Student: The target is the transcription elongation factor GreA from an Erysipelotrichaceae bacterium: MENNKFALTEQGYKIYKDELQHLITEVRPQVLEDIATARAFGDLSENADYDAARNKQSEVESRIAQLEHILNNCFIEELATTADVVSLGNFVQLLRVEDQVKVTYRILGSAEARPLENIISNKSPLALAILGKKVGDVATVRAPKPYNVEILHISTEEIR

The starting minibinder is: SDAFMETLIELLDEEQMKAARMAQKAIEKNMNEKSAKKILEALKNGDKEAAFKVLKDLVKDLPNGIDVDIFLEMLVQALIDEYKKEHQ

This is the structural model for those sequences.
């Protein structure tokens, strides 16, 4: 699964598409209006408001281009219907080996990640360490302080 | 703080972490005595939404295409937890 294409869930695709639409229909027009307003107040070469509006424009256009690239180069990955190995959509209970703390996460796409609800992106360091592993496997999480997790349980349903 | 940011690295992907760093810098740059008081009052009351709103305003000049909401929600939760720890 190391392609240049972006793996998205159906909901992740919708989230990105809605963001793109919002940027095009609401944000971009507002930035263009801000630029026009800043132009009305004099020498453009030394106008801080004009410079700020142009910087915002550049950032908005960059995000639009990024989203267009993602949406044009993606495929829809189905959520796992089995729990044999850690896969997209699974709930996974982990044991942090060093301090014996148990924690459960669900692995979804980046657009769907909500870390406070224990939903992590499939591209996060924690998810990358455990994807493809089986119950009983120990994986090393590549963080500034590397640590080990043991996979205690894999489920297609919420574990608690 | 730098300790908080280190706890995020394992849970966030690269784009989320980039957004978090940008938001952290904007908060540090734009924080003032008035905003700090509003945030402290929100933390005292456990009012996550009030704290989030103040922090969101401090980063409003970041591009709209950069989604900082995940970072801000995690930051608010961390601040509430720290406040409770210090005040029992």
């Amino acid at each position: 699964m190391e392609n240049n294409k972006f793996a998205l869930t159906e909901q992740g695709y919708k989230i990105y598409k809605d963001e793109l639409q919002h940027l095009i229909t609401e944000v971009r027009p507002q930035v263009l209006e801000d630029i026009a307003t800043a132009r009305a107040f004099g020498d453009l070469s030394e106008n801080a408001d004009y410079d700020a509006a142009r910087n915002k424009q550049s950032e908005v256009e960059s995000r639009i281009a990024q989203l267009e690239h993602i949406l044009n180069n993606c495929f829809i990955e189905e959520l796992a219907t089995t729990a044999d190995v850690v896969s997209l959509g699974n709930f996974v209970q982990l044991l942090r080996v060093e301090d014996q703390v148990k924690v459960t996460y669900r692995i979804l796409g980046s657009a769907e990640a909500r870390p406070l609800e224990n939903i992590i992106s499939n591209k996060s360091p924690l998810a990358l360490a455990i994807l493809g592993k089986k119950v009983g496997d120990v994986a090393t999480v590549r963080a500034p302080k590397p640590y080990n997790v043991e996979i205690l349980h894999i489920s297609t349903e919420e574990i608690r | 703080s730098d300790a908080f940011m280190e706890t995020l690295i394992e849970l966030l992907d690269e784009e989320q972490m980039k957004a978090a760093r940008m938001a952290q810098k904007a908060i540090e740059k734009n924080m003032n005595e008035k905003s700090a008081k509003k945030i402290l009052e929100a933390l005292k009351n456990g009012d996550k939404e009030a704290a989030f709103k103040v922090l969101k305003d401090l980063v409003k000049d970041l591009p709209n295409g950069i989604d900082v909401d995940i970072f801000l929600e995690m930051l608010v939760q961390a601040l509430i937890d720290e406040y409770k720890k210090e005040h029992q």

How does it sit?

Tutor: Every structure and outcome here is a computed prediction, with no affinity measured. In the binder's first helix, I9 rests against the target's P144, E10 meets L126 and Y147, and L11 lies against Y105 and I120. Binder D13, in the next loop, and Q16, just beyond it, hydrogen-bond to the target around S110. From the fifth helix, binder I70, M74 and Q77 cover the target's P115 and L116.

Student: Take E10→Q with D13→Y. What do the old residues touch?

Tutor: E10 hydrogen-bonds backbone to backbone with the target's L126, and both touches and hydrogen-bonds to Y147. D13 hydrogen-bonds to the target's S110 and S121 and lies against K123. Predicted affinity decreases sharply, and no reliable pose emerges. Tyrosine may be too bulky for the aspartate's place, but this step cannot separate the two replacements.

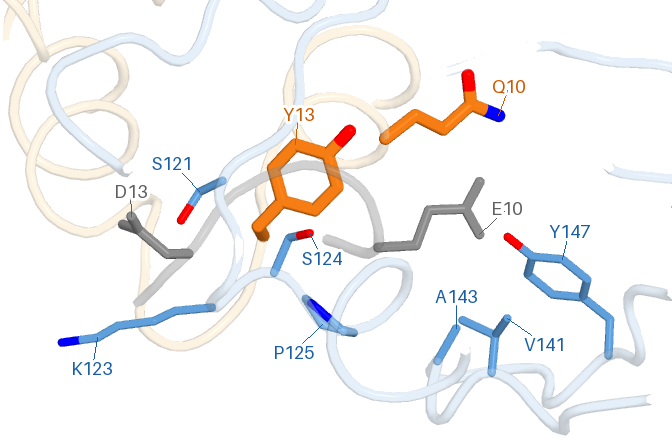
Binder D13→Y and E10→Q near target S121, K123 and Y147, with old side chains gray, new ones orange and target residues blue. Throughout, dashed lines are the polar contacts of just the one model drawn; the discussion ignores those that don't recur across predictions.

Student: What about L12→F with D13→G?

Tutor: Loop residue L12 only grazes the target's P115, S124 and P125, while D13 bonds to the two serines. The pair is predicted to be very damaging, leaving the binder's placement uncertain. Glycine has no side chain to make those bonds, though phenylalanine may share the blame.

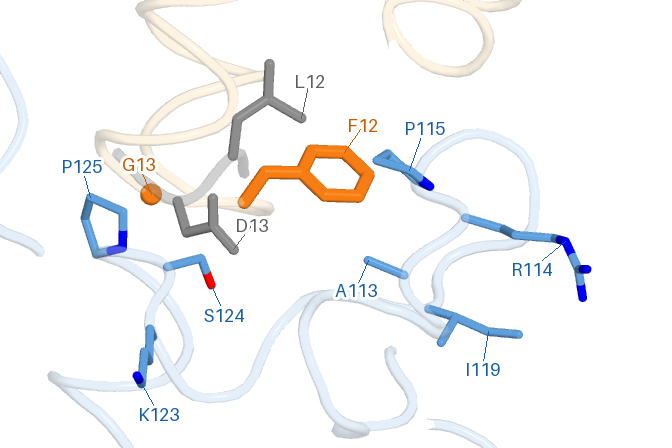
Binder L12→F and D13→G near target P115, K123, S124 and P125.

Student: And I9→E, where isoleucine rests against the target's P144?

Tutor: It comes out ahead in the prediction and becomes the baseline. Glutamate keeps the same contact, so contacts alone don't explain the gain. Perhaps its methylene groups cover the proline while its polar tip suits the surrounding water.

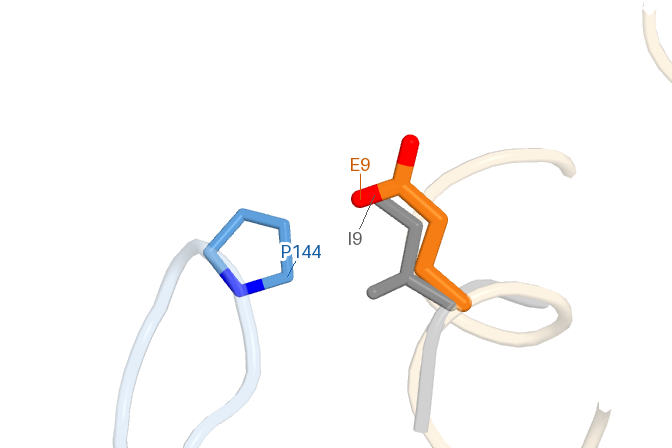
Binder I9→E beside target P144.

Student: Suppose that glutamate against P144 becomes aromatic, E9→Y?

Tutor: Predicted binding is reduced, so E9 stays. Tyrosine still touches P144, but the pose shifts, suggesting that a broad, rigid ring fits less easily here.

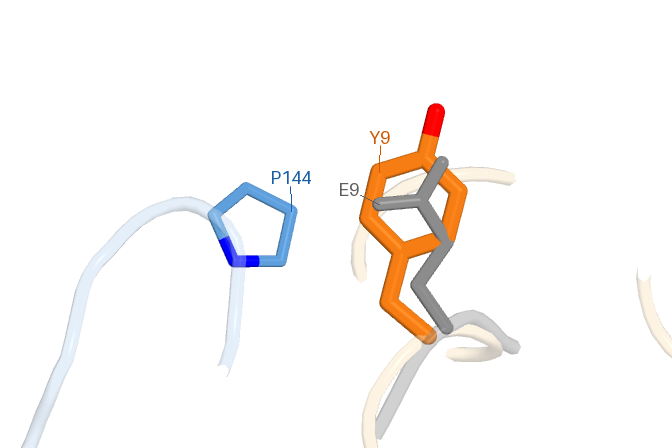
Binder E9→Y beside target P144.

Student: How does D13→L fare alone, replacing the partner of the target's S110 and S121?

Tutor: It falls far behind in the prediction, with no dependable binding arrangement. Leucine branches much as aspartate does but cannot hydrogen-bond through its side chain, so it probably leaves the serine hydroxyls unsatisfied.

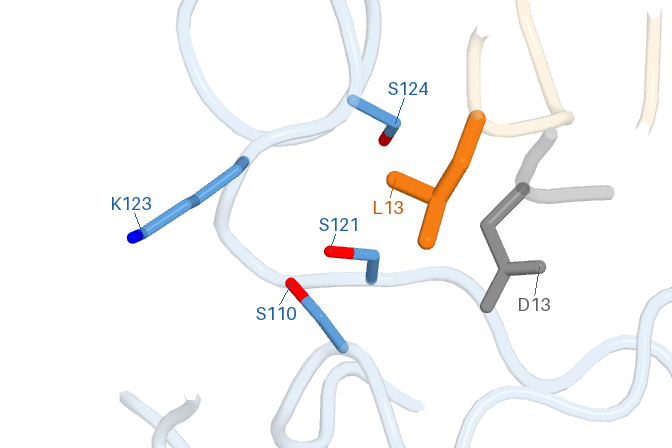
Binder D13→L among target S110, S121, K123 and S124.

Student: What does E9→Q do at the P144 contact?

Tutor: It is predicted to be tolerated, without displacing the baseline. Glutamine still touches P144. Elsewhere, binder N64 gains a hydrogen bond to target S62, and D13 loses its bond to S110. Position 9 seems to need a flexible polar side chain more than a charge.

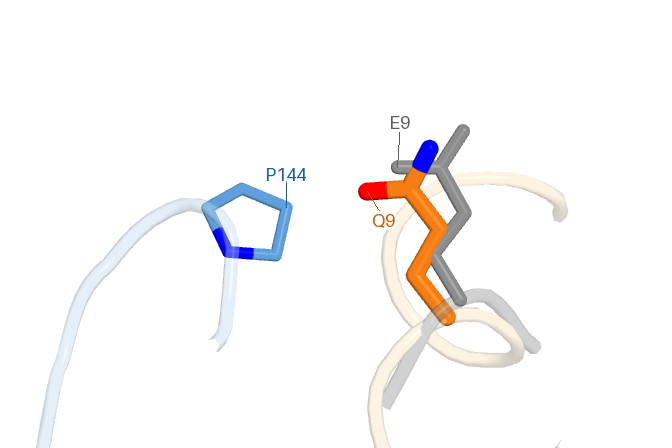
Binder E9→Q beside target P144.

Student: L12 only brushes the target's P115, S124 and P125. What happens with L12→P?

Tutor: Predicted affinity decreases steeply, and the binder finds no convincing placement. Such light contacts hardly explain that. Leucine may help shape the loop that presents D13, and proline, which restricts the backbone and lacks an amide hydrogen, could distort it.

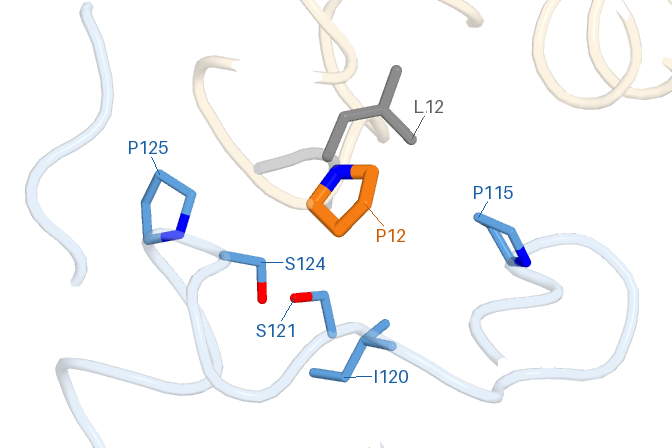
Binder L12→P near target P115, S124 and P125.

Student: And D13→N, at the hydrogen bonds to the target's serines?

Tutor: This is predicted to be severely harmful, with no trustworthy pose. Asparagine is nearly the same size, but trades an accepting oxygen for a donor group and loses the charge. With the leucine result, this suggests that the two hydroxyls and nearby target K123 favor a carboxylate.

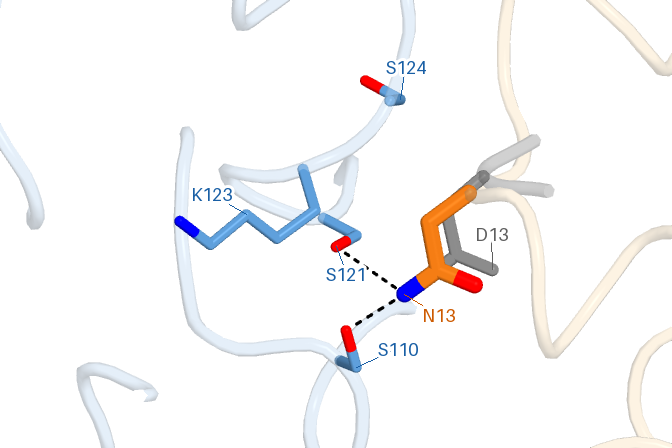
Binder D13→N among target S110, S121 and K123.

Student: What about N64→V, at a loop residue that just skims the target's V27?

Tutor: Predicted binding is essentially unchanged, and the baseline stands. Valine makes no lasting target contact, so this position probably contributes little.

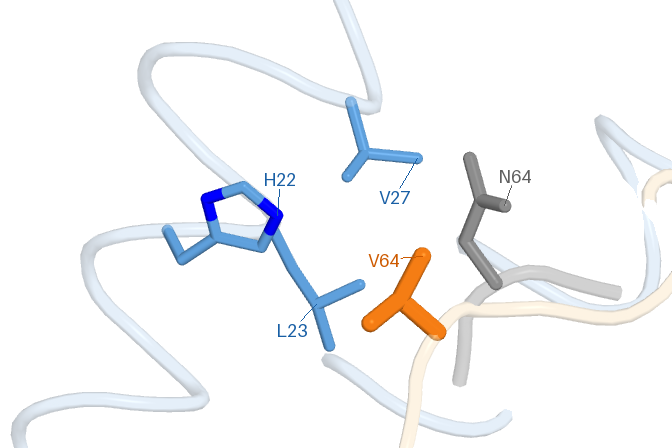
Binder N64→V near target H22, L23 and V27.

Student: Its neighbor P63 leans against the target's E59. How does P63→Q do?

Tutor: It is predicted to be harmless, but brings no gain and is not kept. Glutamine has no consistent partner on the target. Binder I66 picks up target I70, while D13 loses its bond to S110. The proline contact looks dispensable, and that one D13 bond can apparently lapse while the aspartate remains.

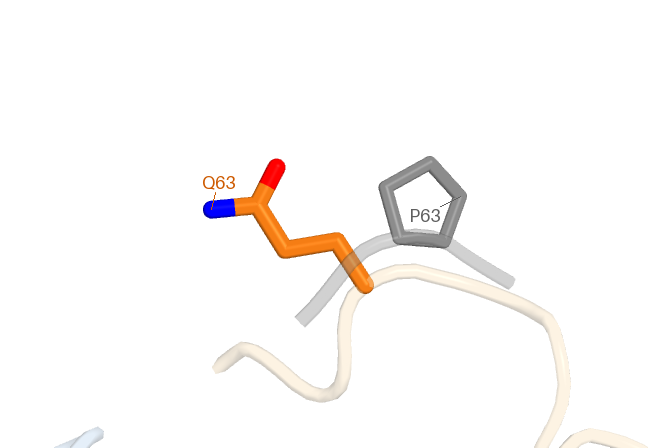
Binder P63→Q, with no target residue near enough to draw.

Student: And L12→K, replacing the leucine that grazes the target's P115, S124 and P125?

Tutor: Predicted binding is greatly reduced, and no pose is credible. Lysine allows ordinary backbone shapes, so proline's rigidity cannot be the whole story at this position. Both results fit a need for leucine's hydrophobic shape to support the loop, though the contacts don't establish that.

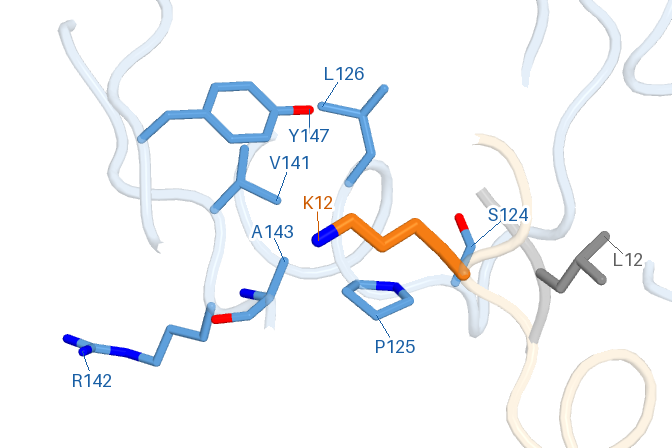
Binder L12→K near target S124, P125 and L126.

Student: In the fifth helix, M74 covers the target's P115 and L116. What of M74→L?

Tutor: That comes out behind in the prediction, so methionine stays. Leucine touches the same two residues, leaving no lost contact to blame. An unbranched, flexible chain may simply mold to this hydrophobic patch better.

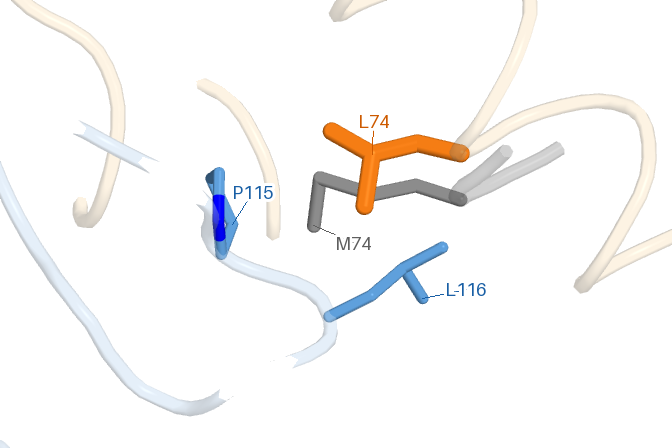
Binder M74→L against target P115 and L116.

Student: D67, in the same helix, has no regular contact with the target. What does D67→Y do?

Tutor: Predicted affinity increases greatly, making this the baseline. Tyrosine settles against the target's F6 and S110, and the pose shifts. Binder E6 now touches target P144, binder K53 forms a salt bridge with target E59, and binder G65 hydrogen-bonds through its backbone to target Q66. The ring probably buries surface that the short aspartate cannot reach, and the new seating may add to the benefit.

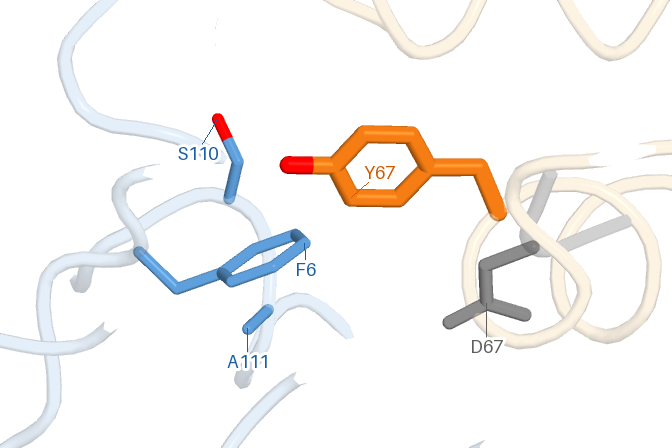
Binder D67→Y beside target F6, S110 and A111.

Student: How about L11→S with Y67→Q?

Tutor: In the baseline, L11 lies against the target's Y105, and Y67 against F6 and S110. The combination is predicted to be highly damaging and is dropped. Serine only skirts the target's I120, S121 and S124, while glutamine hydrogen-bonds to S110, including its backbone. The pose moves, and binder E15 gains bonds to target Y16 and R63, but the bonds from binder Q16, K53 and G65 disappear. The new polar contacts apparently cannot make up for these losses and the missing hydrophobic packing, though neither replacement is tested alone.

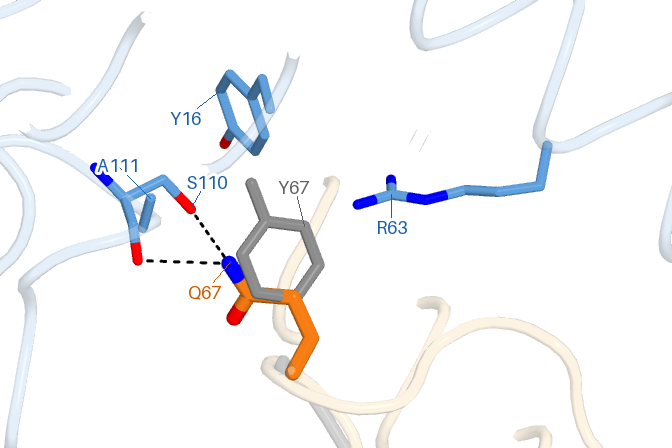
Binder Y67→Q, shown with target Y16, R63, S110 and A111.

Student: And M5→E with E10→A?

Tutor: M5 has no persistent target contact, while E10 bonds to the target's L126 backbone and to Y147. Together they are predicted to be helpful, and both are kept. E5 also stays clear of the target. Alanine gives up the hydrogen bond to Y147 but still touches it and retains the backbone bond. Binder L11 adds contacts with target I120 and L126, and binder E6 moves from P144 to K145. A smaller residue may let the helix nestle closer, or glutamate may suit position 5, so the credit cannot be divided.

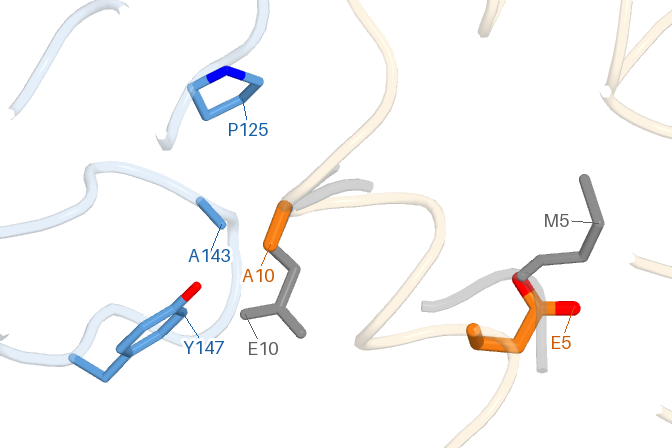
Binder E10→A and M5→E, shown with target P125, A143 and Y147.

Student: Which design is best overall?

Tutor: That last baseline, carrying M5→E, I9→E, E10→A and D67→Y. It comes out far ahead of the start in the prediction, with a confidently modelled interface: SDAFEETLEALLDEEQMKAARMAQKAIEKNMNEKSAKKILEALKNGDKEAAFKVLKDLVKDLPNGIYVDIFLEMLVQALIDEYKKEHQ

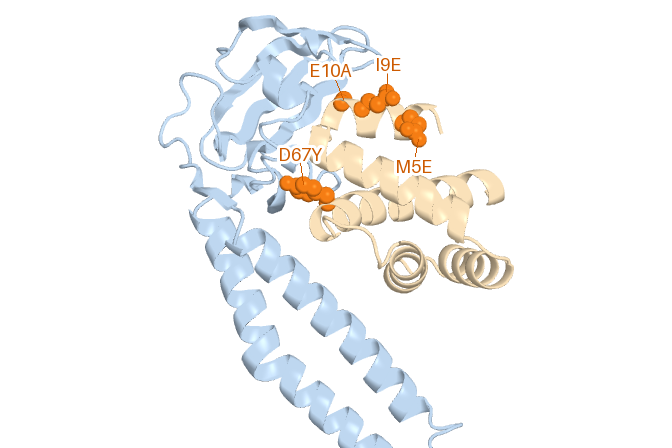
The final complex, with the target pale blue, the binder pale orange and side chains that differ from the start as orange spheres.

Student: So what does this target want from a binder?

Tutor: The predictions favor aspartate at binder position 13, facing the target's S110, S121 and K123, with leucine beside it at 12. They favor tyrosine at 67 against target F6, and methionine at 74 over target P115 and L116. In the first helix, they prefer glutamate or glutamine at 9, beside target P144. Alanine suffices at 10, where the backbone bonds to target L126, and leucine at 11 supplies hydrophobic packing, though both are examined only in paired replacements.

Salt bridges from binder E6, K53 and E73 to target K145, E59 and R114, respectively, round out the model but are untested individually. Binder positions 63 and 64 appear forgiving. The predictions argue against replacing D13, even with asparagine, and against proline or lysine at 12, isoleucine or tyrosine at 9, leucine at 74, or small polar residues at 11 and 67 together.